# Minibinder design against a bacterial peroxiredoxin

The target is a bacterial thioredoxin-dependent peroxiredoxin, an enzyme that reduces peroxides.

Target sequence: MNLRPVLALAAFLTMSLFSSAEPLAVGATAPALSAVTETGATLALADVYAKQPFTLVYFYPKADTPGCTAQGCSLRDSFEDLSAKGVAVIGVSTDKPAAQKAFKEKYNLPFTLIADHDKKVVEAFGVPTTMGFAKRQAFLIKGGKIVWADYSASTREQAADVLKVIAAQ

Starting minibinder, 86 residues: DYEELKKEIEELKKQIEKFYEEIKKVLEPDKDKDIQELTDVMFELQDLGVKKTENPREIFEKLKKRAKNLAKKIEKKMEKKLKEKQ

The predicted pose of the binder on its target:
């Protein structure tokens, strides 16, 4: 039995775990993985990308905190305008499904929240974490590619930022 | 003055990160409200460092005071927990 393939695979997986994540740049292919939603259901991100001209995937540190609430409510309050312009919205944090569901219900957020406790979506987008919490970043996807990224996303101004970007597309 | 504030924000964030790693060795962060509030201070510091805000020095000083007060409470809990293990 040849040990080299096993060692190379282990080294590759170890490098992936220890590599500093770099957030995906404009022009990169949007990650097409399956994710766990606030209900515990599985959602294929590629299916979301295919259904609407644009998908906003936004990241926040923790459900039901002031900055994360302001960001979610900003998008909620403009959701009809975003939807009319063909923008699907997905929120992502490292919270478990129950916390994401409670957050969504408390503030009447009309879009899916990903409960990325295992950090698969965070890592796929290259979103940095601090103390196990995702940095506030936002990505706009069109045709399966990232067409806009904000590595220091707004809170209460998030929807205005996205609408401005959409108007320029 | 803005560049100095950015340096102070980053230094405080690093201090909170280091303290959080020590907390995890002794306490359970998910089960403690003061530790959860300390993570909220970190999130507010992150947002302060990257977005335009009115009076960012004043906001920073309030966050720093909150962090100091939380650190005192959490350190007492850590000391008590370590004595219980003796």
């Amino acid at each position: 039995m040849n040990l080299r393939p096993v060692l190379a695979l282990a080294a590759f997986l170890t490098m992936s775990l220890f590599s500093s994540a770099e957030p995906l740049a404009v022009g990169a292919t949007a990650p097409a993985l399956s994710a766990v939603t606030e209900t515990g259901a599985t959602l294929a991100l590629a299916d979301v990308y295919a259904k609407q001209p644009f998908t906003l995937v936004y990241f926040y540190p923790k459900a039901d905190t002031p900055g994360c609430t302001a960001q979610g409510c900003s998008l909620r309050d403009s959701f009809e305008d975003l939807s009319a312009k063909g923008v699907a919205v997905i929120g992502v944090s490292t919270d478990k499904p129950a916390a994401q569901k409670a957050f969504k219900e408390k503030y009447n957020l009309p879009f899916t929240l990903i409960a990325d406790h295992d950090k698969k979506v965070v890592e796929a987008f290259g979103v940095p974490t601090t103390m196990g919490f995702a940095k506030r970043q936002a990505f706009l996807i069109k045709g399966g590619k990232i067409v806009w990224a904000d590595y220091s996303a707004s809170t209460r101004e998030q929807a205005a930022d996205v609408l401005k970007v959409i108007a320029a597309q | 003055d803005y560049e100095e504030l950015k340096k102070e924000i980053e230094e405080l964030k690093k201090q909170i990160e280091k303290f959080y790693e020590e907390i995890k060795k002794v306490l359970e962060p998910d089960k403690d409200k003061d530790i959860q509030e300390l993570t909220d201070v970190m999130f507010e510091l992150q947002d302060l460092g990257v977005k335009k805000t009115e009076n960012p020095r004043e906001i920073f000083e309030k966050l720093k005071k909150r962090a100091k007060n939380l650190a005192k409470k959490i350190e007492k809990k850590m000391e008590k927990k370590l004595k219980e293990k003796q």

The site lies mostly on target loops, where nonpolar Pro61, Met131 and Phe133 are joined by positively charged Lys62 and Arg136 and small polar residues such as Thr65, Thr130 and Ser152. All structures and binding effects described here are computed predictions, not laboratory measurements.

At the start, the binder's first helix rests Glu17 on target Thr130 and Met131, and Tyr20 on that same methionine. The second helix supplies Gln36, Thr39, Met42, Phe43 and Asp47, and the following loop adds Val50. Each design makes substitutions in the working design, the best binder so far, and is compared with it.

## Design 1

With p.Gln36Trp + p.Phe43Trp, the modelled interface deteriorates sharply. Beforehand, binder Gln36 hydrogen-bonds to target Lys62, and binder Phe43 lies against target Pro61, Lys62 and Phe133. Afterwards the binder cannot be placed reliably. Two tryptophans may overcrowd this face of the second helix, and neither is kept.

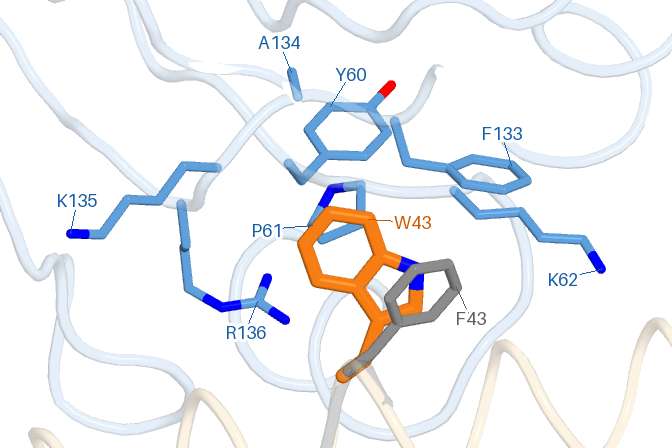
Binder p.Phe43Trp laid onto the earlier pose, with the old side chain gray, the new one orange, and target residues including Pro61, Lys62 and Phe133 blue. Throughout, dashed lines are the polar contacts of just the one model drawn; only those that persist from model to model count as bonds in the text.

## Design 2

The pair p.Tyr20Ile + p.Met42His is predicted to be very harmful and is dropped. Binder Tyr20 and Met42 meet target Met131 from different helices, with Met42 also covering target Thr130. The variant has no trustworthy pose, but a shorter isoleucine and a more polar histidine plausibly make a poorer shelter for the target's methionine.

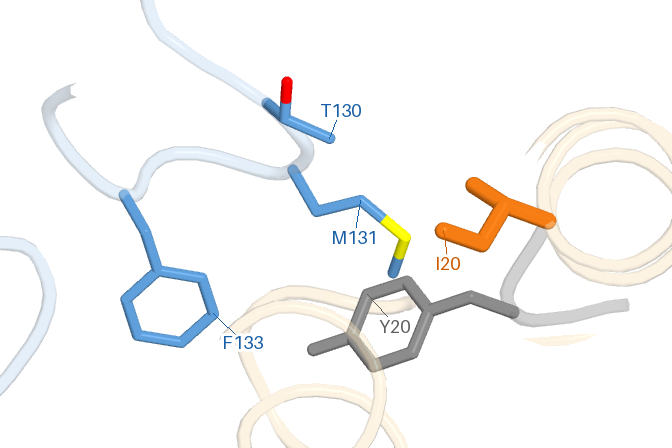
Binder p.Tyr20Ile beside target Thr130, Met131 and Phe133.

## Design 3

Introducing p.Asp40Trp + p.Asp47Arg makes the modelled interface deteriorate severely. On the binder's second helix, Asp40 only grazes target Lys62 and Thr65, whereas Asp47 forms a salt bridge with target Arg136. Setting arginine against arginine could explain why no dependable pose remains, although the bulky tryptophan may contribute. The starting binder stays.

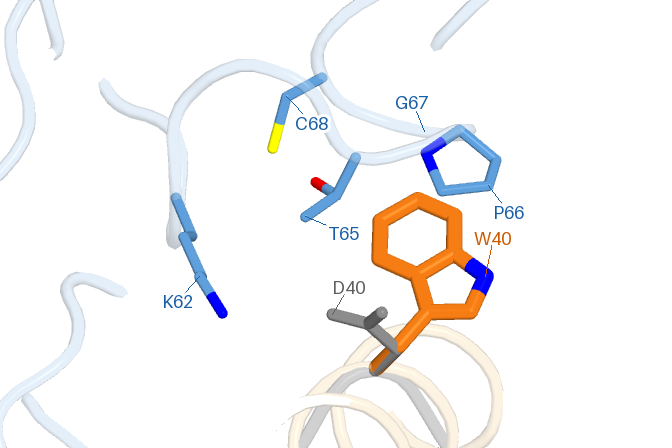
Binder p.Asp40Trp overlaid on the earlier pose, near target Lys62, Thr65 and Pro66.

## Design 4

The substitutions p.Thr39Trp + p.Phe43Leu are predicted to be strongly harmful and are discarded. Binder Thr39 and Phe43, a helical turn apart, share target Phe133, with the threonine also reaching target Met131. Enlarging one while shrinking the other may spoil their joint fit, though the new placement is too uncertain to tell.

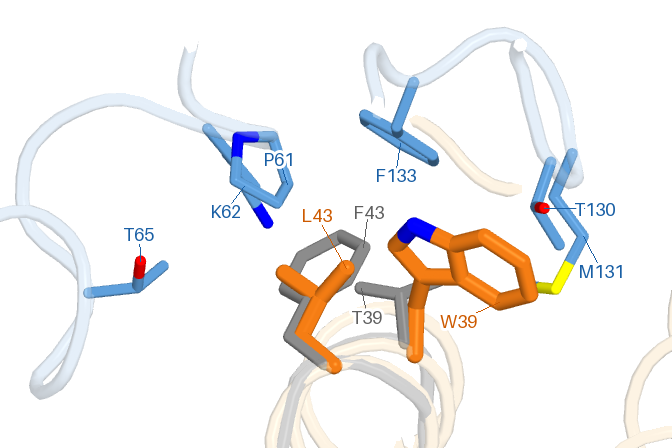
Binder p.Thr39Trp + p.Phe43Leu on the earlier pose, with target Pro61, Met131 and Phe133.

## Design 5

With p.Lys51Asp + p.Thr53Val, the modelled interface improves greatly, and this becomes the working design. Both positions lie in the loop after the binder's second helix. Lys51 brushes target Thr155 and Thr53 has no steady partner; after substitution, neither position holds a lasting target contact, and the pose shifts.

Contacts at these positions do not explain the gain. The charge reversal may suit a site containing target Arg136, or the loop may settle differently, but neither substitution is tested alone.

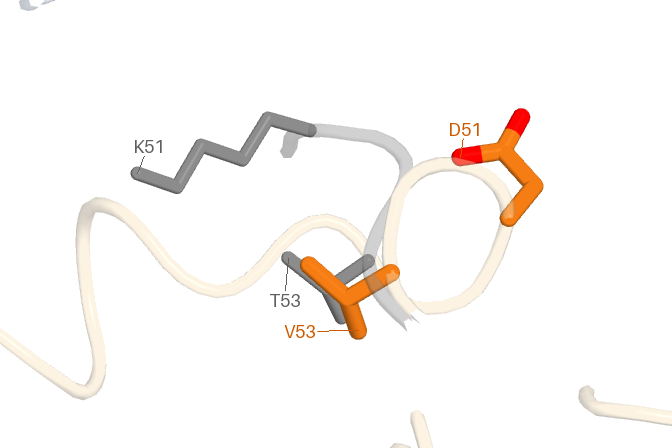
Binder p.Lys51Asp + p.Thr53Val, with the old binder laid onto the new pose and no target residue near enough to draw.

## Design 6

Combining p.Glu17Gln + p.Tyr20Ile is predicted to be very harmful, so design 5 stands. In its first helix, Glu17 leans on target Thr130 and Tyr20 on target Met131; the variant finds no convincing placement. Ile20 also appears in design 2, which suggests that the aromatic ring matters, although it has a companion substitution both times.

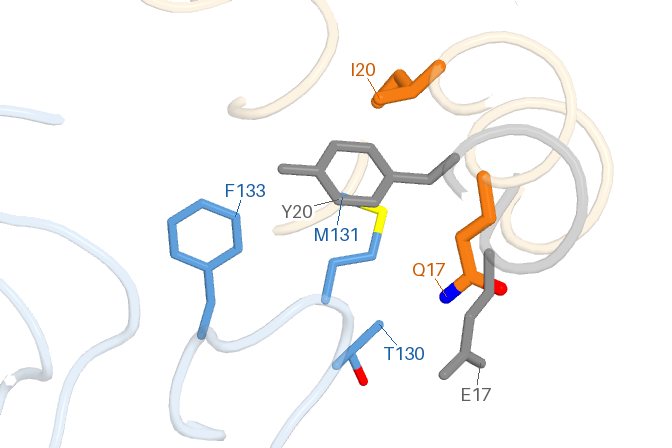
Binder p.Glu17Gln + p.Tyr20Ile near target Thr130, Met131 and Phe133.

## Design 7

The modelled interface deteriorates steeply under p.Glu17Met + p.Phe43Tyr, and both are set aside. Binder Glu17 touches target Thr130, while binder Phe43 nestles among target Pro61, Lys62, Thr65 and Phe133. Tyrosine adds a hydroxyl that may lack room or a partner there. Without a reliable new pose, the methionine remains a suspect too.

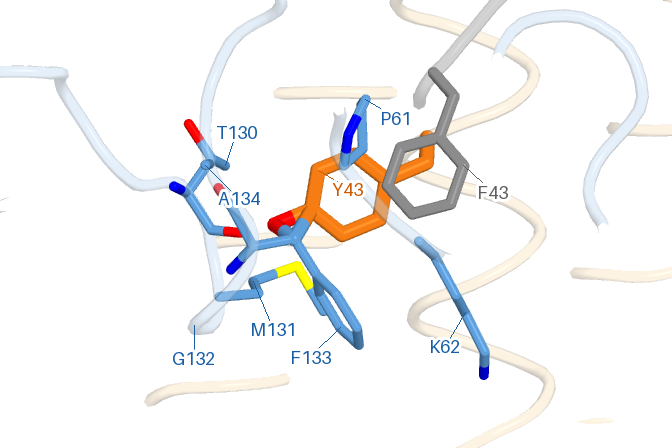
Binder p.Phe43Tyr with target Pro61, Lys62, Met131 and Phe133.

## Design 8

The pair p.Ile35Val + p.Phe43Val is predicted to be helpful, and both enter the working design. Position 35, on the second helix, has no steady target contact before or after. Binder Val43 keeps target Pro61 and Thr65 but gives up the ring's reach to Lys62 and Phe133.

As the pose shifts, target Lys62 gains a backbone hydrogen bond with binder Gln36, a hydrogen bond with Thr39 and a salt bridge with Asp40. Target Thr130 loses its packing with binder Met42 and its hydrogen bond with Gln46. The new polar network appears to outweigh those losses.

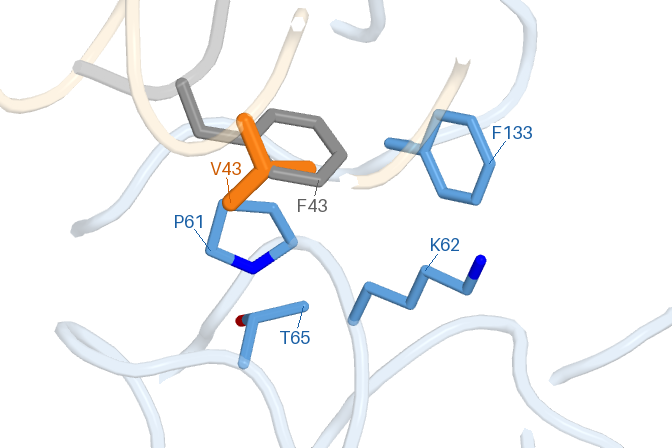
Binder p.Phe43Val among target Pro61, Lys62, Thr65 and Phe133.

## Design 9

Together, p.Lys18Ala + p.Thr39Glu are predicted to be harmless but bring no clear gain, so design 8 stays. Position 18, on the first helix, has no stable target partner in either form. Binder Glu39 turns the threonine's hydrogen bond to target Lys62 into a salt bridge, keeping target Phe133 but leaving Met131. Binder Glu17 also leaves target Thr130, and binder Gln36 loses a hydrogen bond to target Lys62, so gains and losses may cancel.

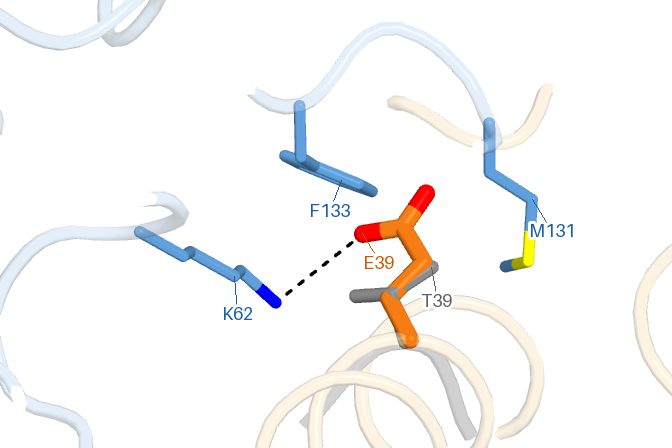
Binder p.Thr39Glu beside target Lys62, Met131 and Phe133.

## Design 10

After p.Glu44Trp + p.Asp47Gln, the modelled interface deteriorates badly, and the pair is rejected. In the working design, second-helix Glu44 rests on target Pro66 and Asp47 pairs with target Arg136. Neutral glutamine cannot preserve that salt bridge, and tryptophan may crowd the proline. Either could account for the lack of a credible pose.

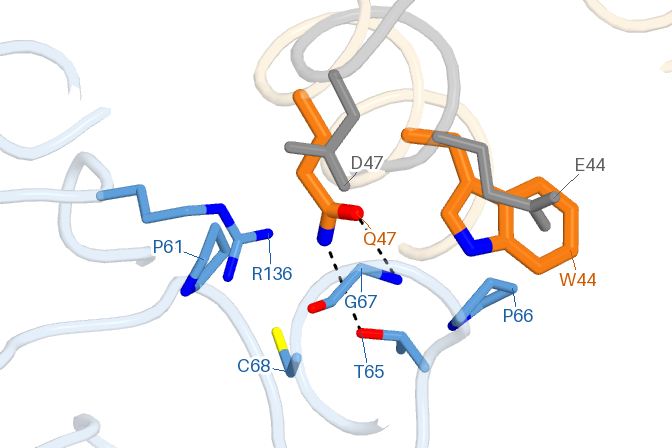
Binder p.Glu44Trp + p.Asp47Gln near target Pro66, Gly67 and Arg136.

## Design 11

The combination p.Gln46Asp + p.Asp47Lys is predicted to be highly harmful and is not retained. Binder Gln46 only skims target Pro61 and Thr130, while its neighbour Asp47 holds target Arg136. The variant cannot be positioned with confidence. Lysine probably repels the arginine, and an acid one position earlier apparently cannot compensate.

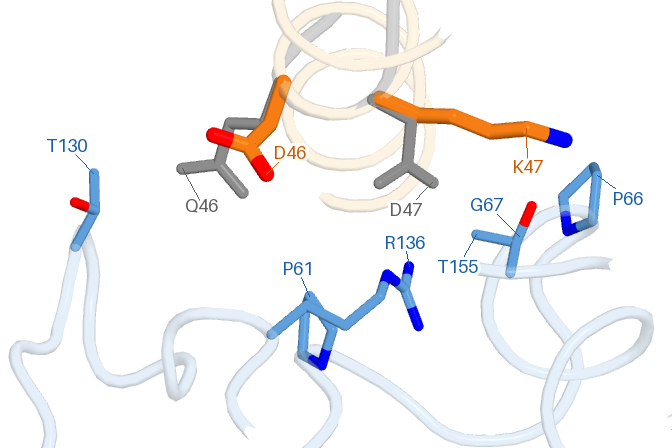
Binder p.Gln46Asp + p.Asp47Lys on the earlier pose, with target Pro61, Thr130 and Arg136.

## Design 12

With p.Val43Leu + p.Glu44Ile, the modelled interface deteriorates greatly, leaving design 8 in place. Binder Leu43 keeps target Pro61 and trades Thr65 for Lys62 and Phe133, while binder Ile44 loses the glutamate's contact with target Pro66. In the shifted pose, target Lys62 loses its backbone hydrogen bond with binder Gln36 and its hydrogen bond with Thr39. Leucine may be too long for the valine arrangement without offering a ring's flat surface.

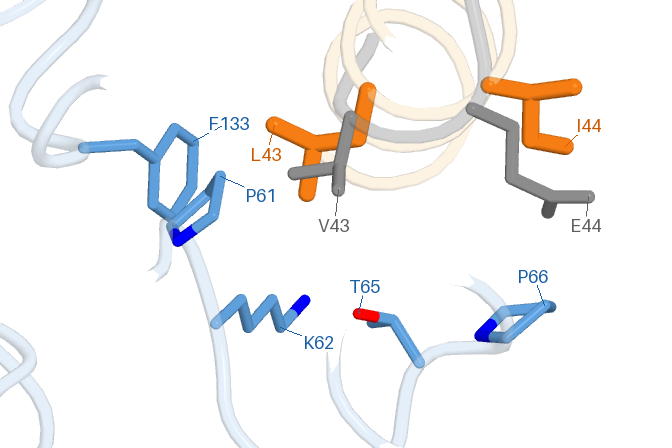
Binder p.Val43Leu + p.Glu44Ile among target Pro61, Lys62, Pro66 and Phe133.

## Design 13

Making p.Asp30Leu + p.Asp47Glu is predicted to be very harmful, and neither is adopted. Binder Asp30, in a loop, has only glancing contact with target Lys96 and His117. Glu47 preserves the charge that pairs with target Arg136, yet no reliable pose emerges. The salt bridge may need aspartate's shorter reach, or leucine may disturb the binder's loop.

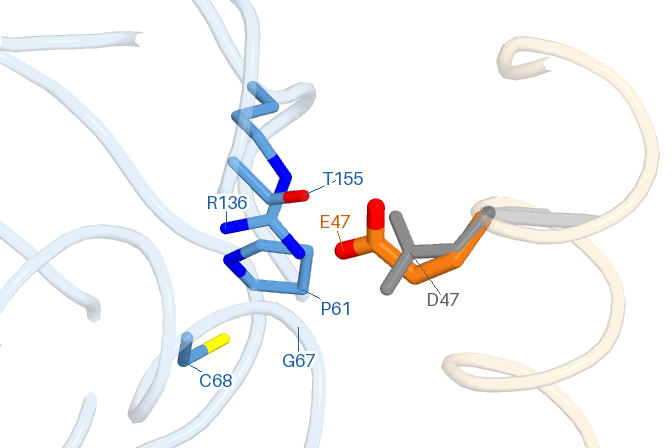
Binder p.Asp47Glu overlaid on the earlier pose, near target Gly67, Arg136 and Thr155.

## Design 14

The modelled interface deteriorates severely with p.Val43Tyr + p.Asp51Asn, so design 8 continues. There, binder Val43 sits against target Pro61 and Thr65, and binder Asp51 lightly touches target Thr155. The variant's placement is unresolved, as with Tyr43 in design 7. The hydroxyl may again be at fault, though the loop also loses a negative charge.

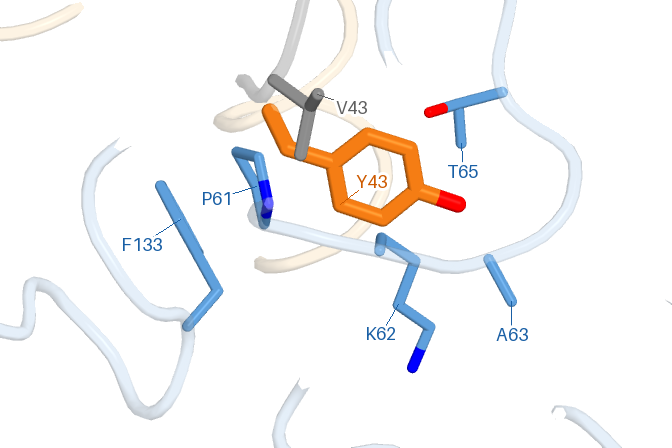
Binder p.Val43Tyr with target Pro61, Lys62, Thr65 and Phe133.

## Design 15

The substitutions p.Tyr20Asp + p.Asp40Glu are predicted to be strongly harmful and are left behind. Binder Tyr20 covers target Met131, a role poorly suited to a small charged residue. Lengthening binder Asp40 could also strain its salt bridge with target Lys62. Both explanations are tentative, since the variant has no dependable pose.

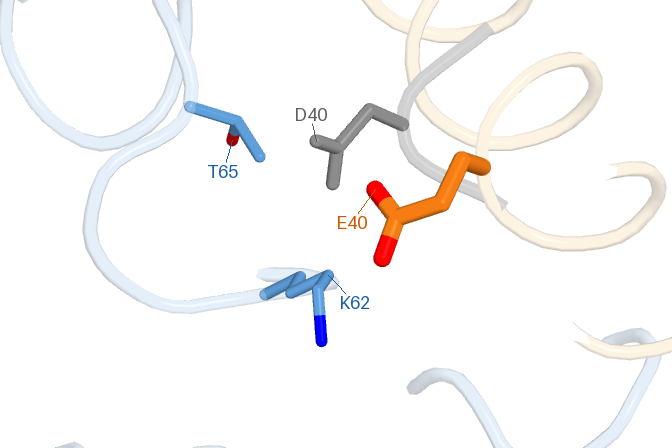
Binder p.Asp40Glu beside target Lys62 and Thr65.

## Design 16

Restoring two starting residues, p.Val43Phe + p.Asp51Lys, makes the modelled interface deteriorate sharply, and the working design is unchanged. Binder Phe43 keeps target Pro61 and exchanges Thr65 for Lys62 and Phe133. Binder Lys51, like the aspartate, merely grazes target Thr155. The pose moves, breaking binder Thr39's hydrogen bond to target Lys62 and binder Glu44's packing with target Pro66. These losses, or the loop's renewed positive charge, may be responsible.

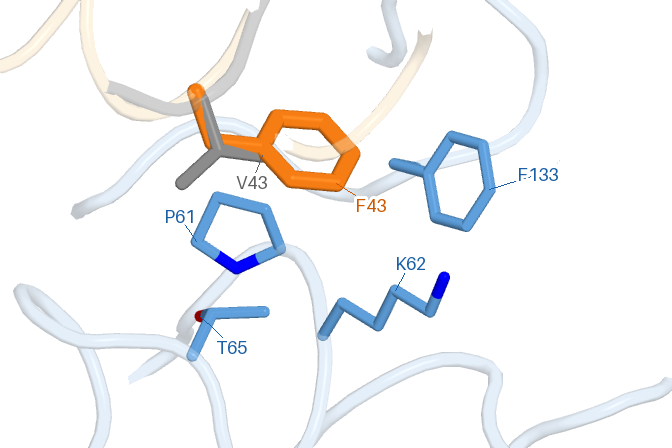
Binder p.Val43Phe near target Pro61, Lys62 and Phe133, with the old binder laid onto the new pose.

## Design 17

The pair p.Glu44Met + p.Val50Leu is predicted to be very harmful and is dropped. Binder Met44 lies on target Pro66 as the glutamate does, while Leu50, in the binder's loop, loses valine's faint contact with target Ser152. Such small contact changes do not explain so large an effect.

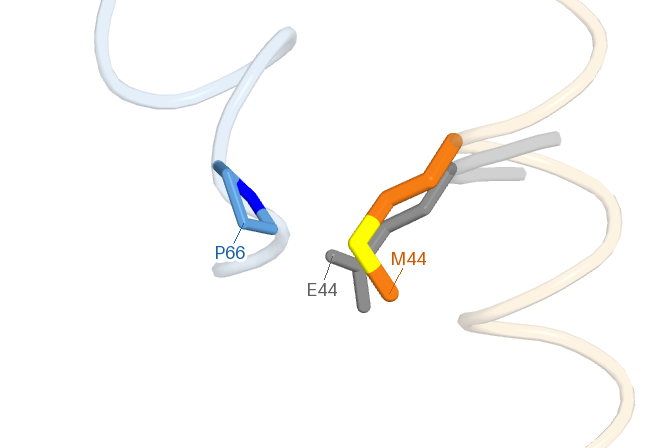
Binder p.Glu44Met next to target Pro66.

## Design 18

With p.Thr39Glu + p.Val43Phe, the modelled interface improves, and both are carried forward. Binder Glu39 replaces a hydrogen bond to target Lys62 with a salt bridge while still covering target Met131 and Phe133. Binder Phe43 adds target Lys62 and Phe133 to the valine's contacts. In the shifted pose, target Thr130 regains packing with binder Met42 and a hydrogen bond with Gln46. In exchange, binder Ile16 leaves target Met131, and binder Gln36 stops hydrogen-bonding to target Lys62.

Glu39 brings no gain in design 9, and Phe43 accompanies a large loss in design 16. They may cooperate, with glutamate holding the lysine in the pose that the ring favors, although each of those designs carries another substitution.

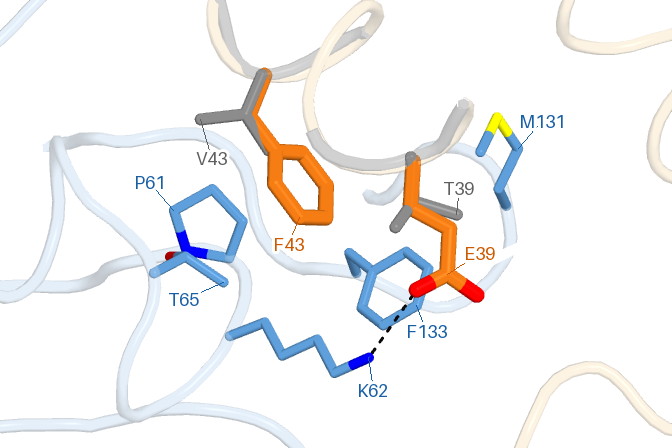
Binder p.Thr39Glu + p.Val43Phe near target Lys62, Met131 and Phe133, with the old binder laid onto the new pose.

## The resulting binder

Design 18 is the best overall, with a confidently predicted interface that is far better than the starting one. Its net changes are p.Ile35Val + p.Thr39Glu + p.Lys51Asp + p.Thr53Val.

Final sequence: DYEELKKEIEELKKQIEKFYEEIKKVLEPDKDKDVQELEDVMFELQDLGVDKVENPREIFEKLKKRAKNLAKKIEKKMEKKLKEKQ

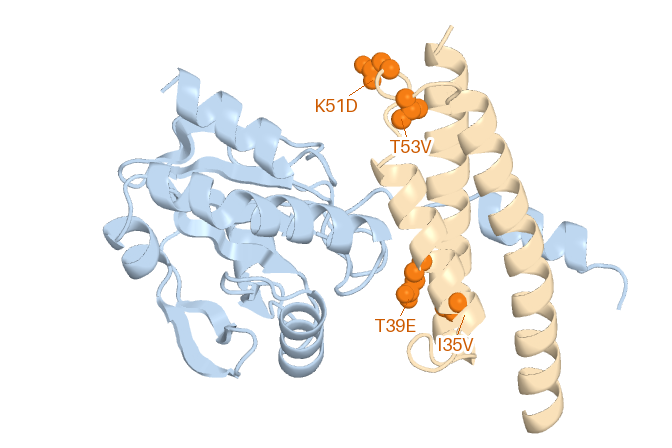
The whole final complex, with the target pale blue, the binder pale orange and side chains that differ from the start as orange spheres.

## What this target wants

The predictions favor nonpolar packing supported by acids. Binder Glu17, Tyr20 and Met42 gather around target Met131, where long or aromatic side chains seem preferred, and binder Gln46 offers a hydrogen-bonding amide to target Thr130. Binder position 43 covers target Pro61 and Thr65, either as valine alongside Thr39 or, better, as phenylalanine alongside Glu39. Target Lys62 is well served by that glutamate, and target Arg136 by binder Asp47. Loop residues Asp51 and Val53 are worth keeping together in the binder despite their scant contact.

The predictions disfavor replacing binder Asp47, even with glutamate, shortening Tyr20, or placing tryptophan along the contact face of the second helix. Designs with tyrosine or leucine at position 43, or without the acid at 44 or 51, also fare poorly. Because substitutions come in pairs, these preferences are inferences, firmest where they recur: keep aspartate facing the target's arginine and tyrosine against its methionine.